User: The site I have in mind is awkward. A strand offers a tryptophan among small nonpolar residues, which calls for a greasy, well-fitted surface. Right beside it sit two arginines, which call for acids, yet glutamates lie close enough to repel those acids. The target is a DUF192 domain-containing protein from Methylomonas, possibly just one domain of it, and the binder is a nanobody.

Target sequence: MALWVSVAADRDSRERGLMHRRELGRREGMLFVYPSARRISIWMKNTLLPLDVLFLDDSGRVVAILDNLPPCRRDPCRVYQMARATKYMLEVNAGFAADNGISIGQALALPEVPYVEE

Starting nanobody: QVKLQESGGGLVQPGGSLRLSCASSVPLSSIDLTGWYRQAPGKQRELVAGIASDGETNYADSVKGRFTISRDDAKNTVFLQMNSLTTEDTAVYYCNAIIDKGGLQKQYWGQGTQVTVSS

Computed backbone of the complex, before any changes:
């Protein structure tokens, strides 16, 4: 379950995310970090790989999972908005949560994030 | 805990090469993931290359074909061979170790080594 994590902690990197990636390592993920908790909205626009998306509270606890989100290569792309406000969101390969037995309430270690932009 | 010490950074001209080393205070076999991140001024720290305990590697698209990560378990050292350097590779390079402790990840970082690519 250990992951190399890239951090998206500014507007441009959060908007780009994993767009146009043709490969994502099975031990690779991207952590999206916002300056304050919000009802995060995401879409899979220009995302070529299916993903699992884990929403985390301030202690790294999983509060919601969107599993097996399909790629979206052409408009319109579905928007997924969370009911609960969170500050952290982790994107990994589809199937990651199931393969590692990850469920709501489980705590994940967060990487150090030295700088967060609006 | 785990201490990591980077070395091998410096000033190099475009097209040149450098080899970074990361010495670990613990056996590499006890570490699940090791890797190199880099941070340029005003940018977020980004994954450059990683190597797992079973030898699986991962590379950022921007360095594929130019950089090679490797490990020497006898020396407790992870290496990053950097070839065909460009000014866009200028950054502080950090060694990272990740240990999965009962479903939680503990991360350890080195102090960083500066790589400057300039003519």
């Amino acid at each position: 379950m250990a992951l190399w994590v890239s951090v998206a902690a500014d507007r441009d990197s959060r908007e780009r995310g994993l767009m146009h990636r043709r490969e994502l390592g099975r031990r690779e993920g991207m952590l999206f970090v916002y300056p304050s908790a919000r009802r995060i909205s995401i879409w899979m626009k220009n995302t070529l790989l299916p993903l699992d998306v884990l929403f985390l509270d301030d202690s790294g606890r999983v509060v919601a999972i969107l599993d097996n989100l399909p790629p979206c290569r052409r408009d319109p792309c579905r928007v997924y908005q969370m009911a609960r406000a969170t500050k952290y969101m982790l994107e990994v390969n589809a199937g990651f949560a199931a393969d590692n037995g990850i469920s709501i309430g489980q705590a994940l270690a967060l990487p150090e994030v030295p700088y967060v932009e609006e | 805990q785990v201490k990591l010490q980077e070395s091998g950074g410096g000033l190099v001209q475009p097209g040149g090469s450098l080899r970074l080393s990361c010495a670990s205070s613990v056996p590499l076999s006890s570490i699940d993931l090791t890797g190199w991140y880099r941070q340029a001024p005003g940018k977020q720290r980004e994954l450059v290359a990683g190597i797992a305990s079973d030898g699986e590697t991962n590379y950022a698209d921007s360095v594929k074909g130019r950089f090679t990560i490797s490990r020497d378990d006898a020396k407790n050292t992870v290496f990053l061979q950097m070839n065909s350097l460009t000014t866009e590779d200028t950054a502080v390079y950090y060694c990272n170790a990740i240990i999965d402790k009962g479903g939680l990840q503990k991360q350890y970082w080195g102090q960083g080594t500066q790589v400057t690519v300039s003519s």

How does the starting design handle this?

Model: Numbering each chain sequentially, the nanobody sets Leu33 in CDR1 against the target's Ala2, Leu3 and Trp4. In CDR2, Asp54 and Glu56 form salt bridges with the target's Arg26 and Arg27. In CDR3, Ile98 rests on Trp4 and Gln105 reaches Ala2 and Leu3. Everything here, structures and binding effects alike, is calculated; none of it has been measured. The starting design is the first template, and a substitution is carried forward only when its round is predicted to improve on the template.

User: Take L33F/G103L first. Leu33 covers Ala2, Leu3 and Trp4, while Gly103 in CDR3 lightly meets the target's Gln106, Ala107 and Leu108. Does this variant bind more tightly or more loosely than the template?

Model: Much more loosely, by prediction, so the template stays. The model finds no reliable placement for the variant, which leaves no new contacts to read. Both substitutions add bulk, perhaps more than the site has room for, but the round can't separate them.

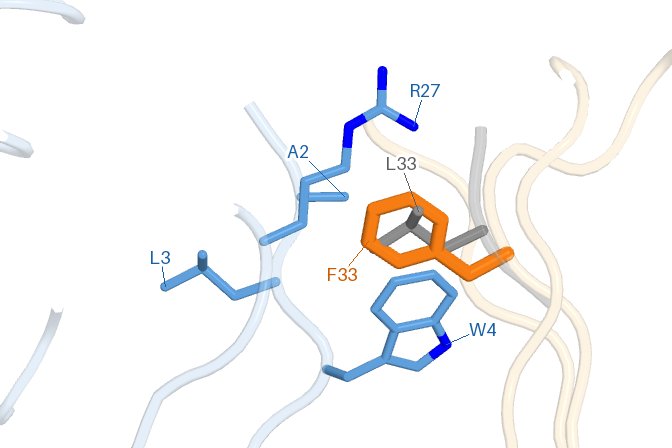
L33F in close-up, with the old side chain gray, the new one orange and the target's Ala2, Leu3, Trp4 and Arg27 blue. Here and below, any dashes link polar atoms that lie close in one sampled model; the discussion ignores those that don't recur across predictions.

User: Rate G50N/G103K: helps, hurts, or neutral? Gly50, in CDR2, makes slight contact with Trp4, and Gly103 is still at the edge of the Gln106 to Leu108 stretch.

Model: Hurts, and the predicted loss is large. The template is unchanged. Again the binder can't be placed with confidence. Each glycine gives way to a much larger polar side chain, and crowding beside Trp4 is a possible cause.

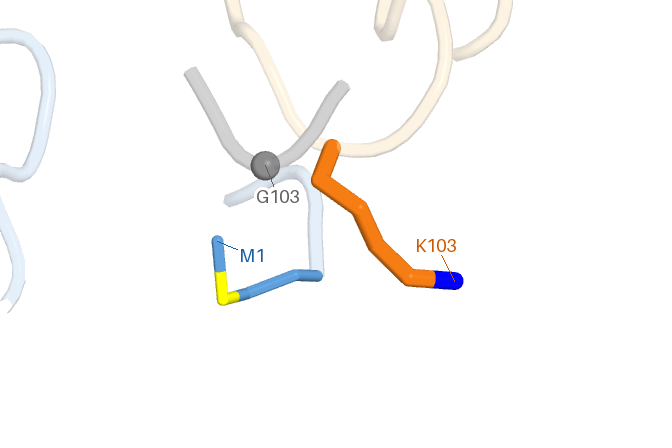
G103K, with the variant laid onto the earlier design's pose and the target's Met1 drawn.

User: I'm tempted to drop L33E/D54E from the panel. Leu33 sits on the nonpolar strand, and Asp54 pairs with Arg26 and Arg27. Would that mean missing a better binder?

Model: No, drop it; predicted binding falls sharply, and the template stands. There is no dependable pose to inspect. D54E keeps the negative charge, whereas L33E puts a charge among Ala2, Leu3 and Trp4, so the second is the likelier problem, though the two are never separated.

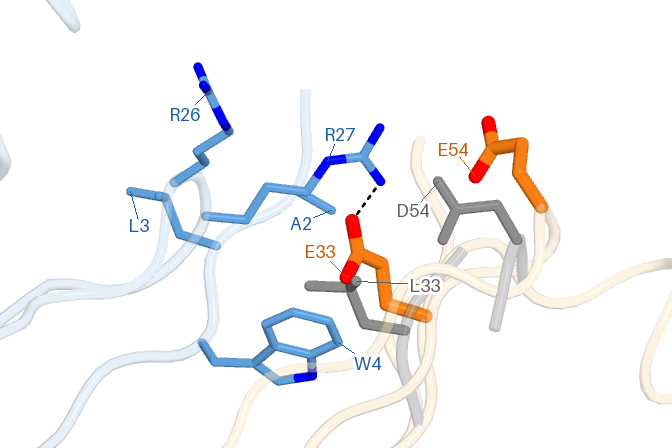
L33E and D54E, with the target's Ala2, Leu3, Trp4, Arg26 and Arg27.

User: Next is G103P/L104I, two neighbors in CDR3. Gly103 brushes Gln106, Ala107 and Leu108, and Leu104 brushes Ala107 and Ala109. Tighter or looser than the template?

Model: Neither; it is predicted to bind about as well, so the template is kept. Pro103 now makes a backbone-to-backbone hydrogen bond with Ala109, and Ile104 still grazes Ala109. Leucine and isoleucine are alike in size and polarity, which probably helps keep the change small.

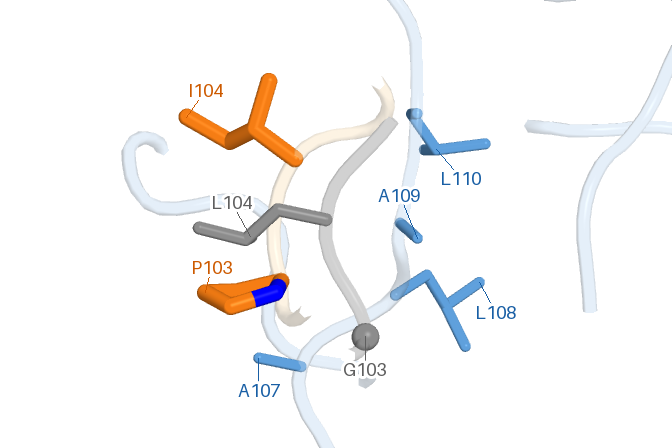
G103P and L104I, with the old binder laid onto the new pose and the target's Ala107, Leu108, Ala109 and Leu110 drawn.

User: Rate N58E/Q105Y: helps, hurts, or neutral? Asn58, in CDR2, lies against Trp4 and hydrogen-bonds to the target's Glu28. Gln105, in CDR3, lies against Ala2, and its side chain hydrogen-bonds to the backbone of Leu3.

Model: Hurts, by prediction, and the template remains. Tyr105 touches Ala2 and Ala109 and bonds to the backbone of Met1 and Ala2. Glu58 meets Trp4 and Gly25 but ends up close to Glu28, and repulsion between those two acids may be part of the cost. The pose also loses Ala52's contact with Arg27 and Asp54's salt bridge with Arg26.

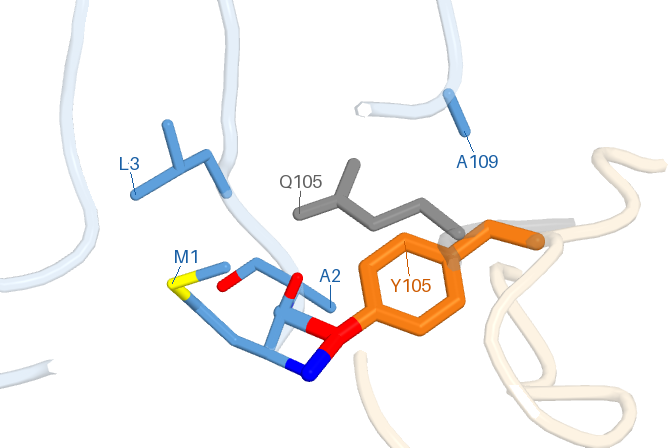
Q105Y, with the target's Met1, Ala2, Leu3 and Ala109.

User: I'm tempted to drop I51V/I98L. Ile51 in CDR2 touches Trp4 lightly, and Ile98 in CDR3 rests firmly on it. Would I lose a better binder?

Model: No, leave it out; binding is predicted to decline, and the template holds. Val51 and Leu98 both keep their contact with Trp4, so the contacts explain little. The one visible loss is the salt bridge between Asp54 and Arg26, which may contribute.

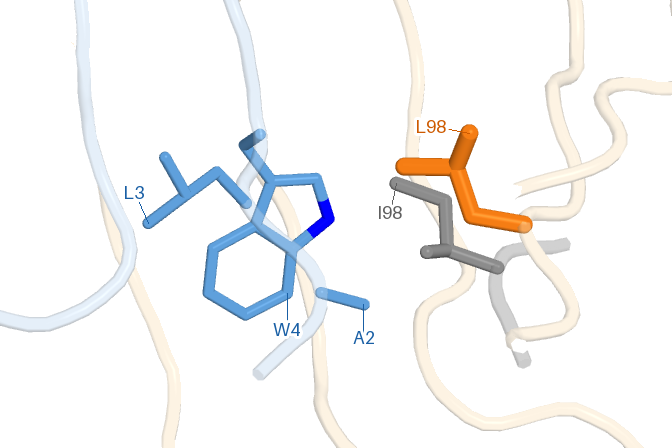
I98L, with the target's Ala2, Leu3 and Trp4.

User: Now T34Y/E56D/L104I/Q105R. Thr34 in CDR1 hydrogen-bonds to Trp4 through its backbone. Glu56 holds Arg26 and Arg27, Leu104 grazes Ala107 and Ala109, and Gln105 serves Ala2 and the Leu3 backbone. Is the variant tighter or looser than the template?

Model: Tighter, according to the prediction, so all four substitutions are carried forward in a new template. Tyr34 keeps the backbone bond, Asp56 keeps both salt bridges, and Ile104 still grazes Ala109. Arg105 keeps its bond to the Leu3 backbone and now also lies against Ala109 and Pro111, perhaps because it is longer. Asp32 and Asp100 settle against Ala2. No single substitution can claim the gain.

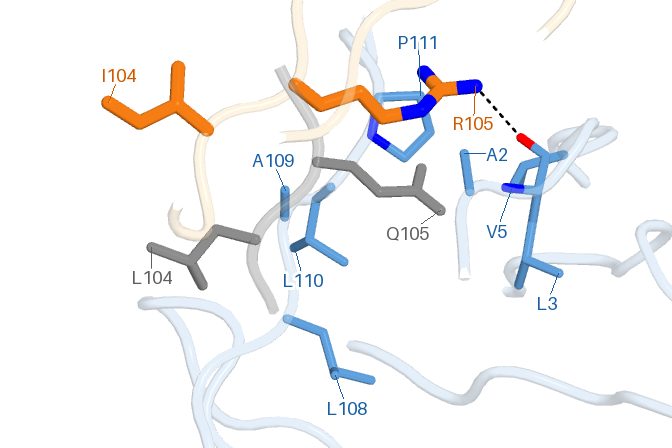
Q105R and L104I, with the target's Ala2, Leu3, Val5, Leu108, Ala109, Leu110 and Pro111.

User: Rate L33V/D54W/D56Y/I104M on that template: helps, hurts, or neutral? Leu33 covers the strand, Asp54 and Asp56 pair with the two arginines, and Ile104 grazes Ala109.

Model: Hurts, with a large predicted loss; the template doesn't change. The model can't settle on a pose. Removing two acids at once from beside Arg26 and Arg27 probably costs binding, although Leu33 and Ile104 change too.

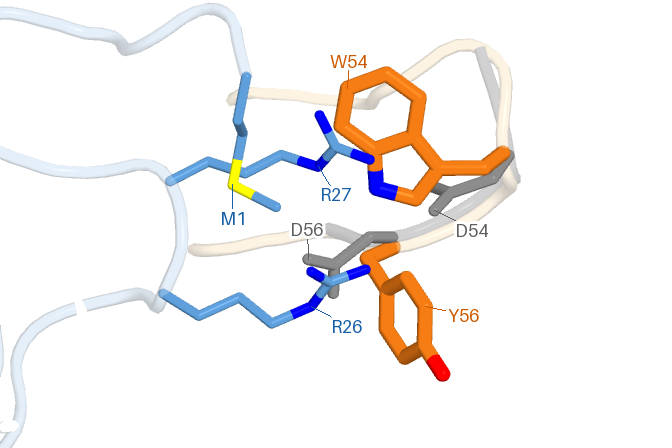
D56Y and D54W, with the variant laid onto the earlier design's pose and the target's Met1, Arg26 and Arg27 drawn.

User: I'm tempted to drop Y34A/N58E. Tyr34 bonds to Trp4 only through its backbone, and Asn58 touches Trp4 and bonds to Glu28. Would that mean missing a better binder?

Model: No; it is predicted to bind about the same, and the template stays. The pose shifts. Ala34 has only light contact with Trp4, while Glu58 lies against Gly25 and Arg26 and its side chain bonds to the backbone of Arg26 and Arg27. Leu33 reaches Arg27, and Tyr37 gains Trp4 and Glu28. In exchange, Asp32 leaves Ala2, Ala52 leaves Arg27, and Asp54 loses its salt bridge with Arg26. Gains and losses may roughly cancel.

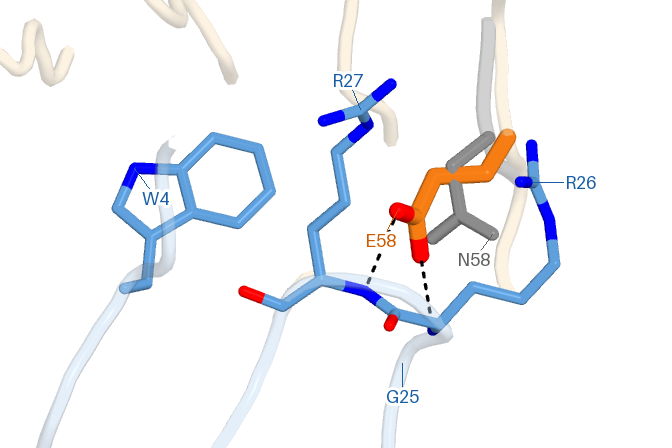
N58E, with the old binder laid onto the new pose and the target's Trp4, Gly25, Arg26 and Arg27 drawn.

User: Next, D32E/L33T/G50S/N58D. Asp32 lies against Ala2, Leu33 covers Ala2 to Trp4, Gly50 sits by Trp4, and Asn58 links Trp4 and Glu28. Tighter or looser than the template?

Model: Far looser, by prediction, and the template is retained. No trustworthy pose emerges. Threonine is smaller and more polar than leucine, so it probably covers the nonpolar strand less well, but four changes at once hide the individual effects.

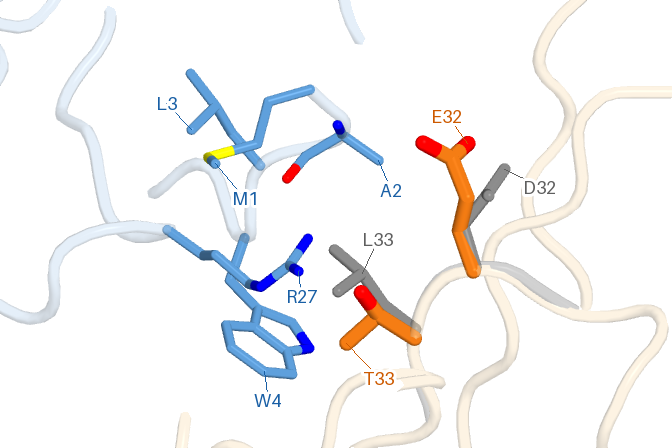
L33T and D32E, with the variant laid onto the earlier design's pose and the target's Met1, Ala2, Leu3, Trp4 and Arg27 drawn.

User: Rate D32E/L33V/Y34W/G50E: helps, hurts, or neutral? These residues touch Ala2, the Ala2 to Trp4 strand, Trp4 by a backbone bond, and Trp4 lightly, in that order.

Model: Hurts; the predicted drop is large, and the template stays as it is. The interface can't be modelled with confidence. G50E brings both bulk and charge next to Trp4, a plausible but unisolated cause.

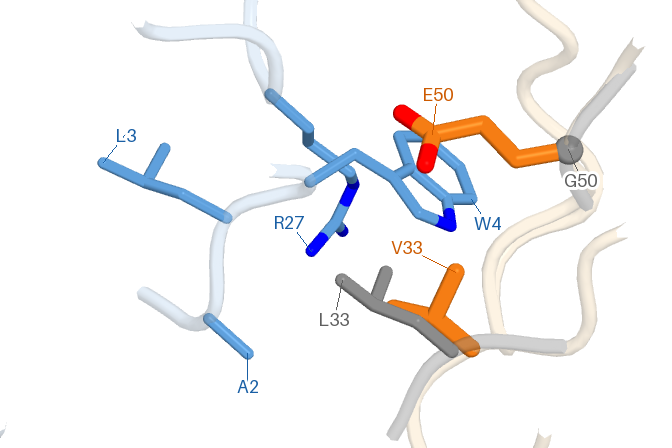
L33V and G50E, with the variant laid onto the earlier design's pose and the target's Ala2, Leu3, Trp4 and Arg27 drawn.

User: I'm tempted to drop L33F/N58Y. Both old residues lie against Trp4, with Leu33 also on Ala2 and Leu3 and Asn58 bonded to Glu28. Is a better binder lost?

Model: No, drop it; predicted binding is much weaker, and the template is untouched. There is no firm pose to examine. Two large aromatic rings arriving around Trp4 may simply need too much space.

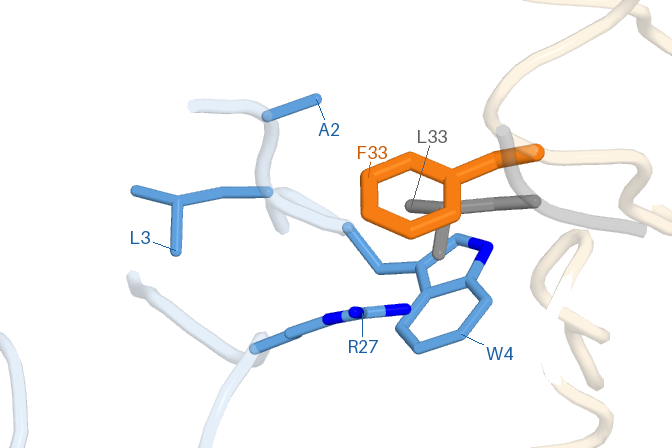
L33F, with the target's Ala2, Leu3, Trp4 and Arg27.

User: Consider I51N/R105F. Ile51 touches Trp4 lightly. The side chain of Arg105 bonds to the Leu3 backbone and lies against Ala109 and Pro111. Tighter or looser than the template?

Model: Much looser, the prediction says, so the template stays. This time the pose is readable. Asn51 still meets Trp4 lightly, but Phe105 touches only Ala109. Its side chain can't hydrogen-bond, so the link to the Leu3 backbone goes, which is a likely part of the loss. Asp32 and Asp100 also leave Ala2. New contacts from Leu33 to Arg27, Tyr37 to the Val5 backbone and Gln107 to Pro111 don't make up for it.

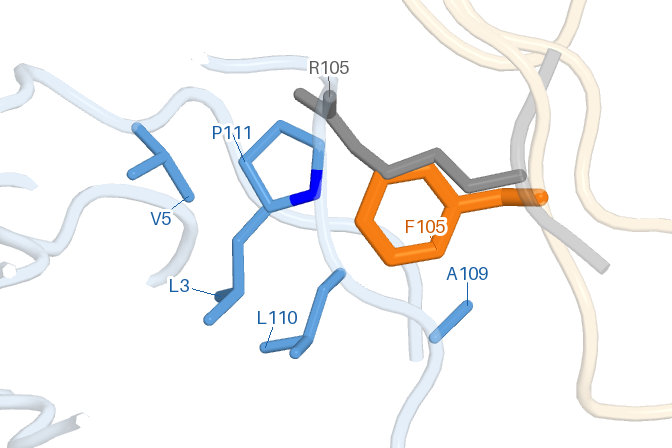
R105F, with the target's Leu3, Val5, Ala109, Leu110 and Pro111.

User: Rate Y34F/G50M: helps, hurts, or neutral? Tyr34 holds Trp4 through its backbone, and Gly50 is the small neighbor of Trp4.

Model: Hurts, with a large predicted loss, and the template is unchanged. The model offers no secure pose. Since Tyr34's bond doesn't involve its side chain, losing the hydroxyl is not an obvious cause; methionine's bulk at position 50 is a likelier guess.

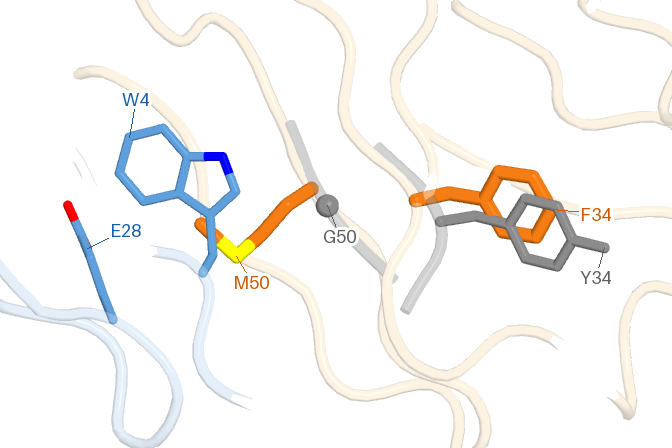
G50M and Y34F, with the target's Trp4 and Glu28.

User: I'm tempted to drop Y34A/D100V. Tyr34 has that backbone bond to Trp4, and Asp100, in CDR3, lies against Ala2. Would that mean missing a better binder?

Model: Yes, keep it; it is predicted to bind better, and both substitutions enter the new template. The contacts don't show why, since Ala34 meets Trp4 only lightly and Val100 just grazes Ala2 and Ala109. One possible reason is that valine, being uncharged and nonpolar, suits these alanines better than aspartate does.

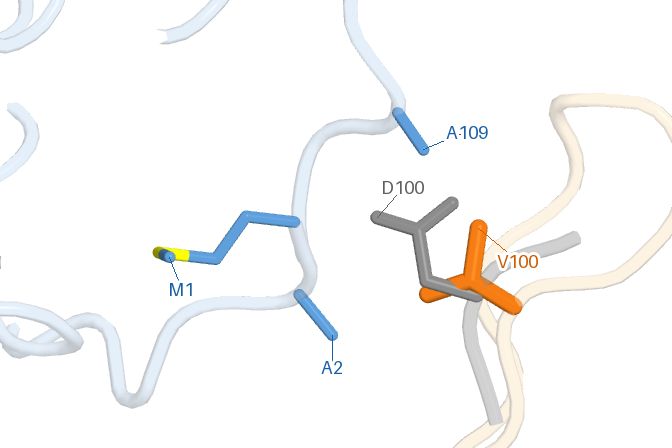
D100V, with the target's Met1, Ala2 and Ala109.

User: On this template, try D32E/L33Y/G50A/N58R. Asp32 lies near Ala2, Leu33 covers the strand, Gly50 adjoins Trp4, and Asn58 joins Trp4 and Glu28. Tighter or looser?

Model: Far looser, as predicted, and the template stands. No pose is clear enough to interpret. Tyrosine is larger and more polar than leucine, so it may fit poorly over Ala2, Leu3 and Trp4, but three other changes come with it.

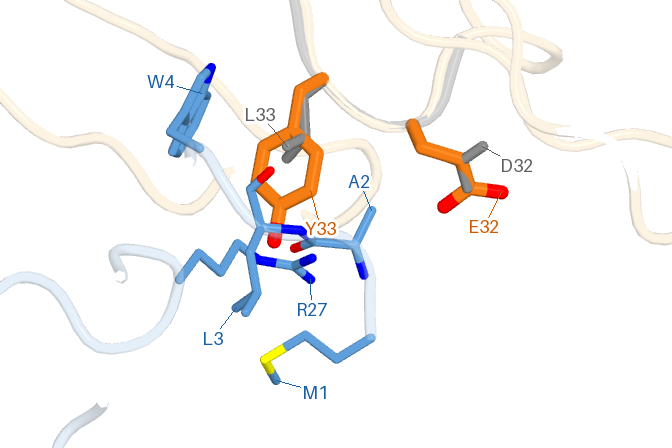
L33Y and D32E, with the variant laid onto the earlier design's pose and the target's Met1, Ala2, Leu3, Trp4 and Arg27 drawn.

User: Rate N58E/R105Y: helps, hurts, or neutral? Asn58 touches Trp4 and bonds to Glu28; Arg105 bonds to the Leu3 backbone and lies against Ala109 and Pro111.

Model: Helps, by prediction, and the pair joins the new template. Glu58 lies against Trp4, Gly25 and Arg26, and its side chain bonds to the backbone of Arg26 and Arg27. Tyr105 bonds to the backbone of Leu3 and Val5 and spreads over both, plus Ala109, Leu110 and Pro111. Leu33 reaches Arg27, Tyr37 meets Trp4, and Leu47 meets Glu28. Ala52 loses Arg27, and Asp54 loses both salt bridges. Tyrosine's mix of aromatic surface and a polar hydroxyl probably suits this spot. The same two residues were predicted to hurt the starting design, so their value depends on the rest of the binder.

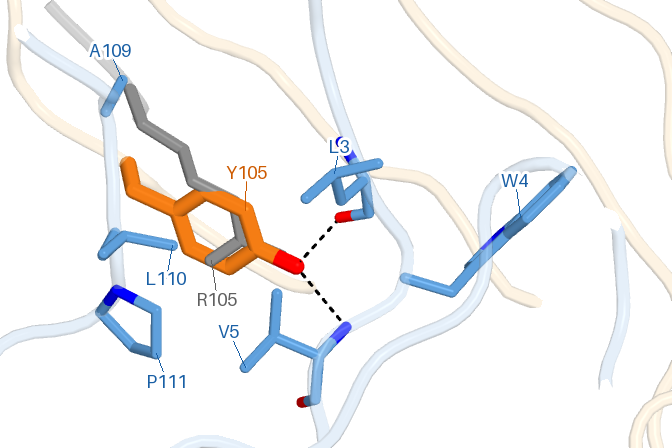
R105Y, with the target's Leu3, Trp4, Val5, Ala109, Leu110 and Pro111.

User: I'm tempted to drop A52D/D56N. Ala52 has slight contact with Arg27, and Asp56 forms salt bridges with Arg26 and Arg27. Would I miss a better binder?

Model: No, it is predicted to bind about the same, so the template is kept. Asp52 gains a salt bridge with Arg27, Asn56 has no lasting contact, and Tyr37 bonds to Glu28. The negative charge has moved rather than vanished, which may explain the even result.

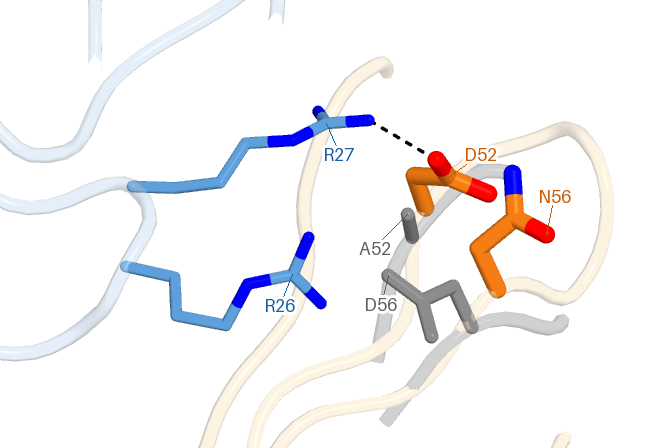
D56N and A52D, with the target's Arg26 and Arg27.

User: And L33V/G50R/N96I/V100S? Leu33 covers Ala2, Leu3, Trp4 and Arg27, Gly50 adjoins Trp4, Asn96 in CDR3 hydrogen-bonds to Trp4, and Val100 lies against Ala109. Tighter or looser than the template?

Model: Much looser, by prediction, and the template remains. The variant has no pose worth reading. Isoleucine can't replace the hydrogen bond from Asn96's side chain, one likely loss among four changes.

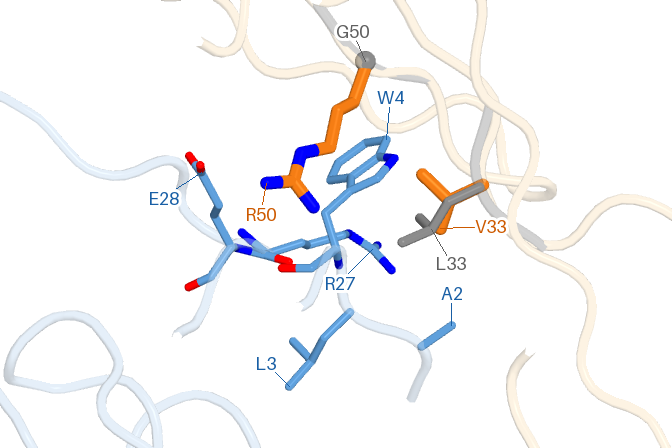
L33V and G50R, with the variant laid onto the earlier design's pose and the target's Ala2, Leu3, Trp4, Arg27 and Glu28 drawn.

User: Which design comes out best overall?

Model: The template that N58E/R105Y produced. Relative to the starting design it carries T34A, E56D, N58E, D100V, L104I and Q105Y, and it is predicted to bind far better.

Final nanobody: QVKLQESGGGLVQPGGSLRLSCASSVPLSSIDLAGWYRQAPGKQRELVAGIASDGDTEYADSVKGRFTISRDDAKNTVFLQMNSLTTEDTAVYYCNAIIVKGGIYKQYWGQGTQVTVSS

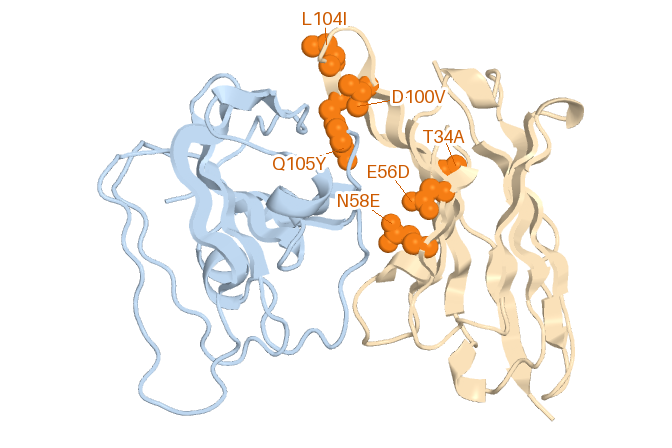
The whole final complex, with the target pale blue, the binder pale orange and the side chains that differ from the start as orange spheres.

User: What, then, does this target want from a binder?

Model: The predictions favor leucine at 33, over Ala2, Leu3 and Trp4. Phenylalanine, tyrosine, valine, threonine and glutamate all appear there only in variants predicted to be far worse, though always with other changes. Gly50 follows the same pattern with every replacement, even alanine, so the safest course is to leave it small. Ile98 on Trp4 and Asn96 bonded to it also look worth keeping.

Facing Arg26 and Arg27, the binder needs an acid. Asp56 does this job, and an acid at 52 seems able to stand in. Glu58 adds bonds to the arginines' backbone, but only in the right setting: close to Glu28, it may repel. Position 105 favors a side chain that both hydrogen-bonds to the strand's backbone and covers Ala109 to Pro111. Tyrosine does both in the final design, while phenylalanine fared badly alongside I51N. At 100, valine looks better suited than aspartate, and at 34 a small alanine is accepted.

What to avoid is charge or extra bulk against the Ala2 to Trp4 strand, and the loss of several acids near the arginines at once. Most substitutions were tried in company, so these are leanings about single positions, not proofs.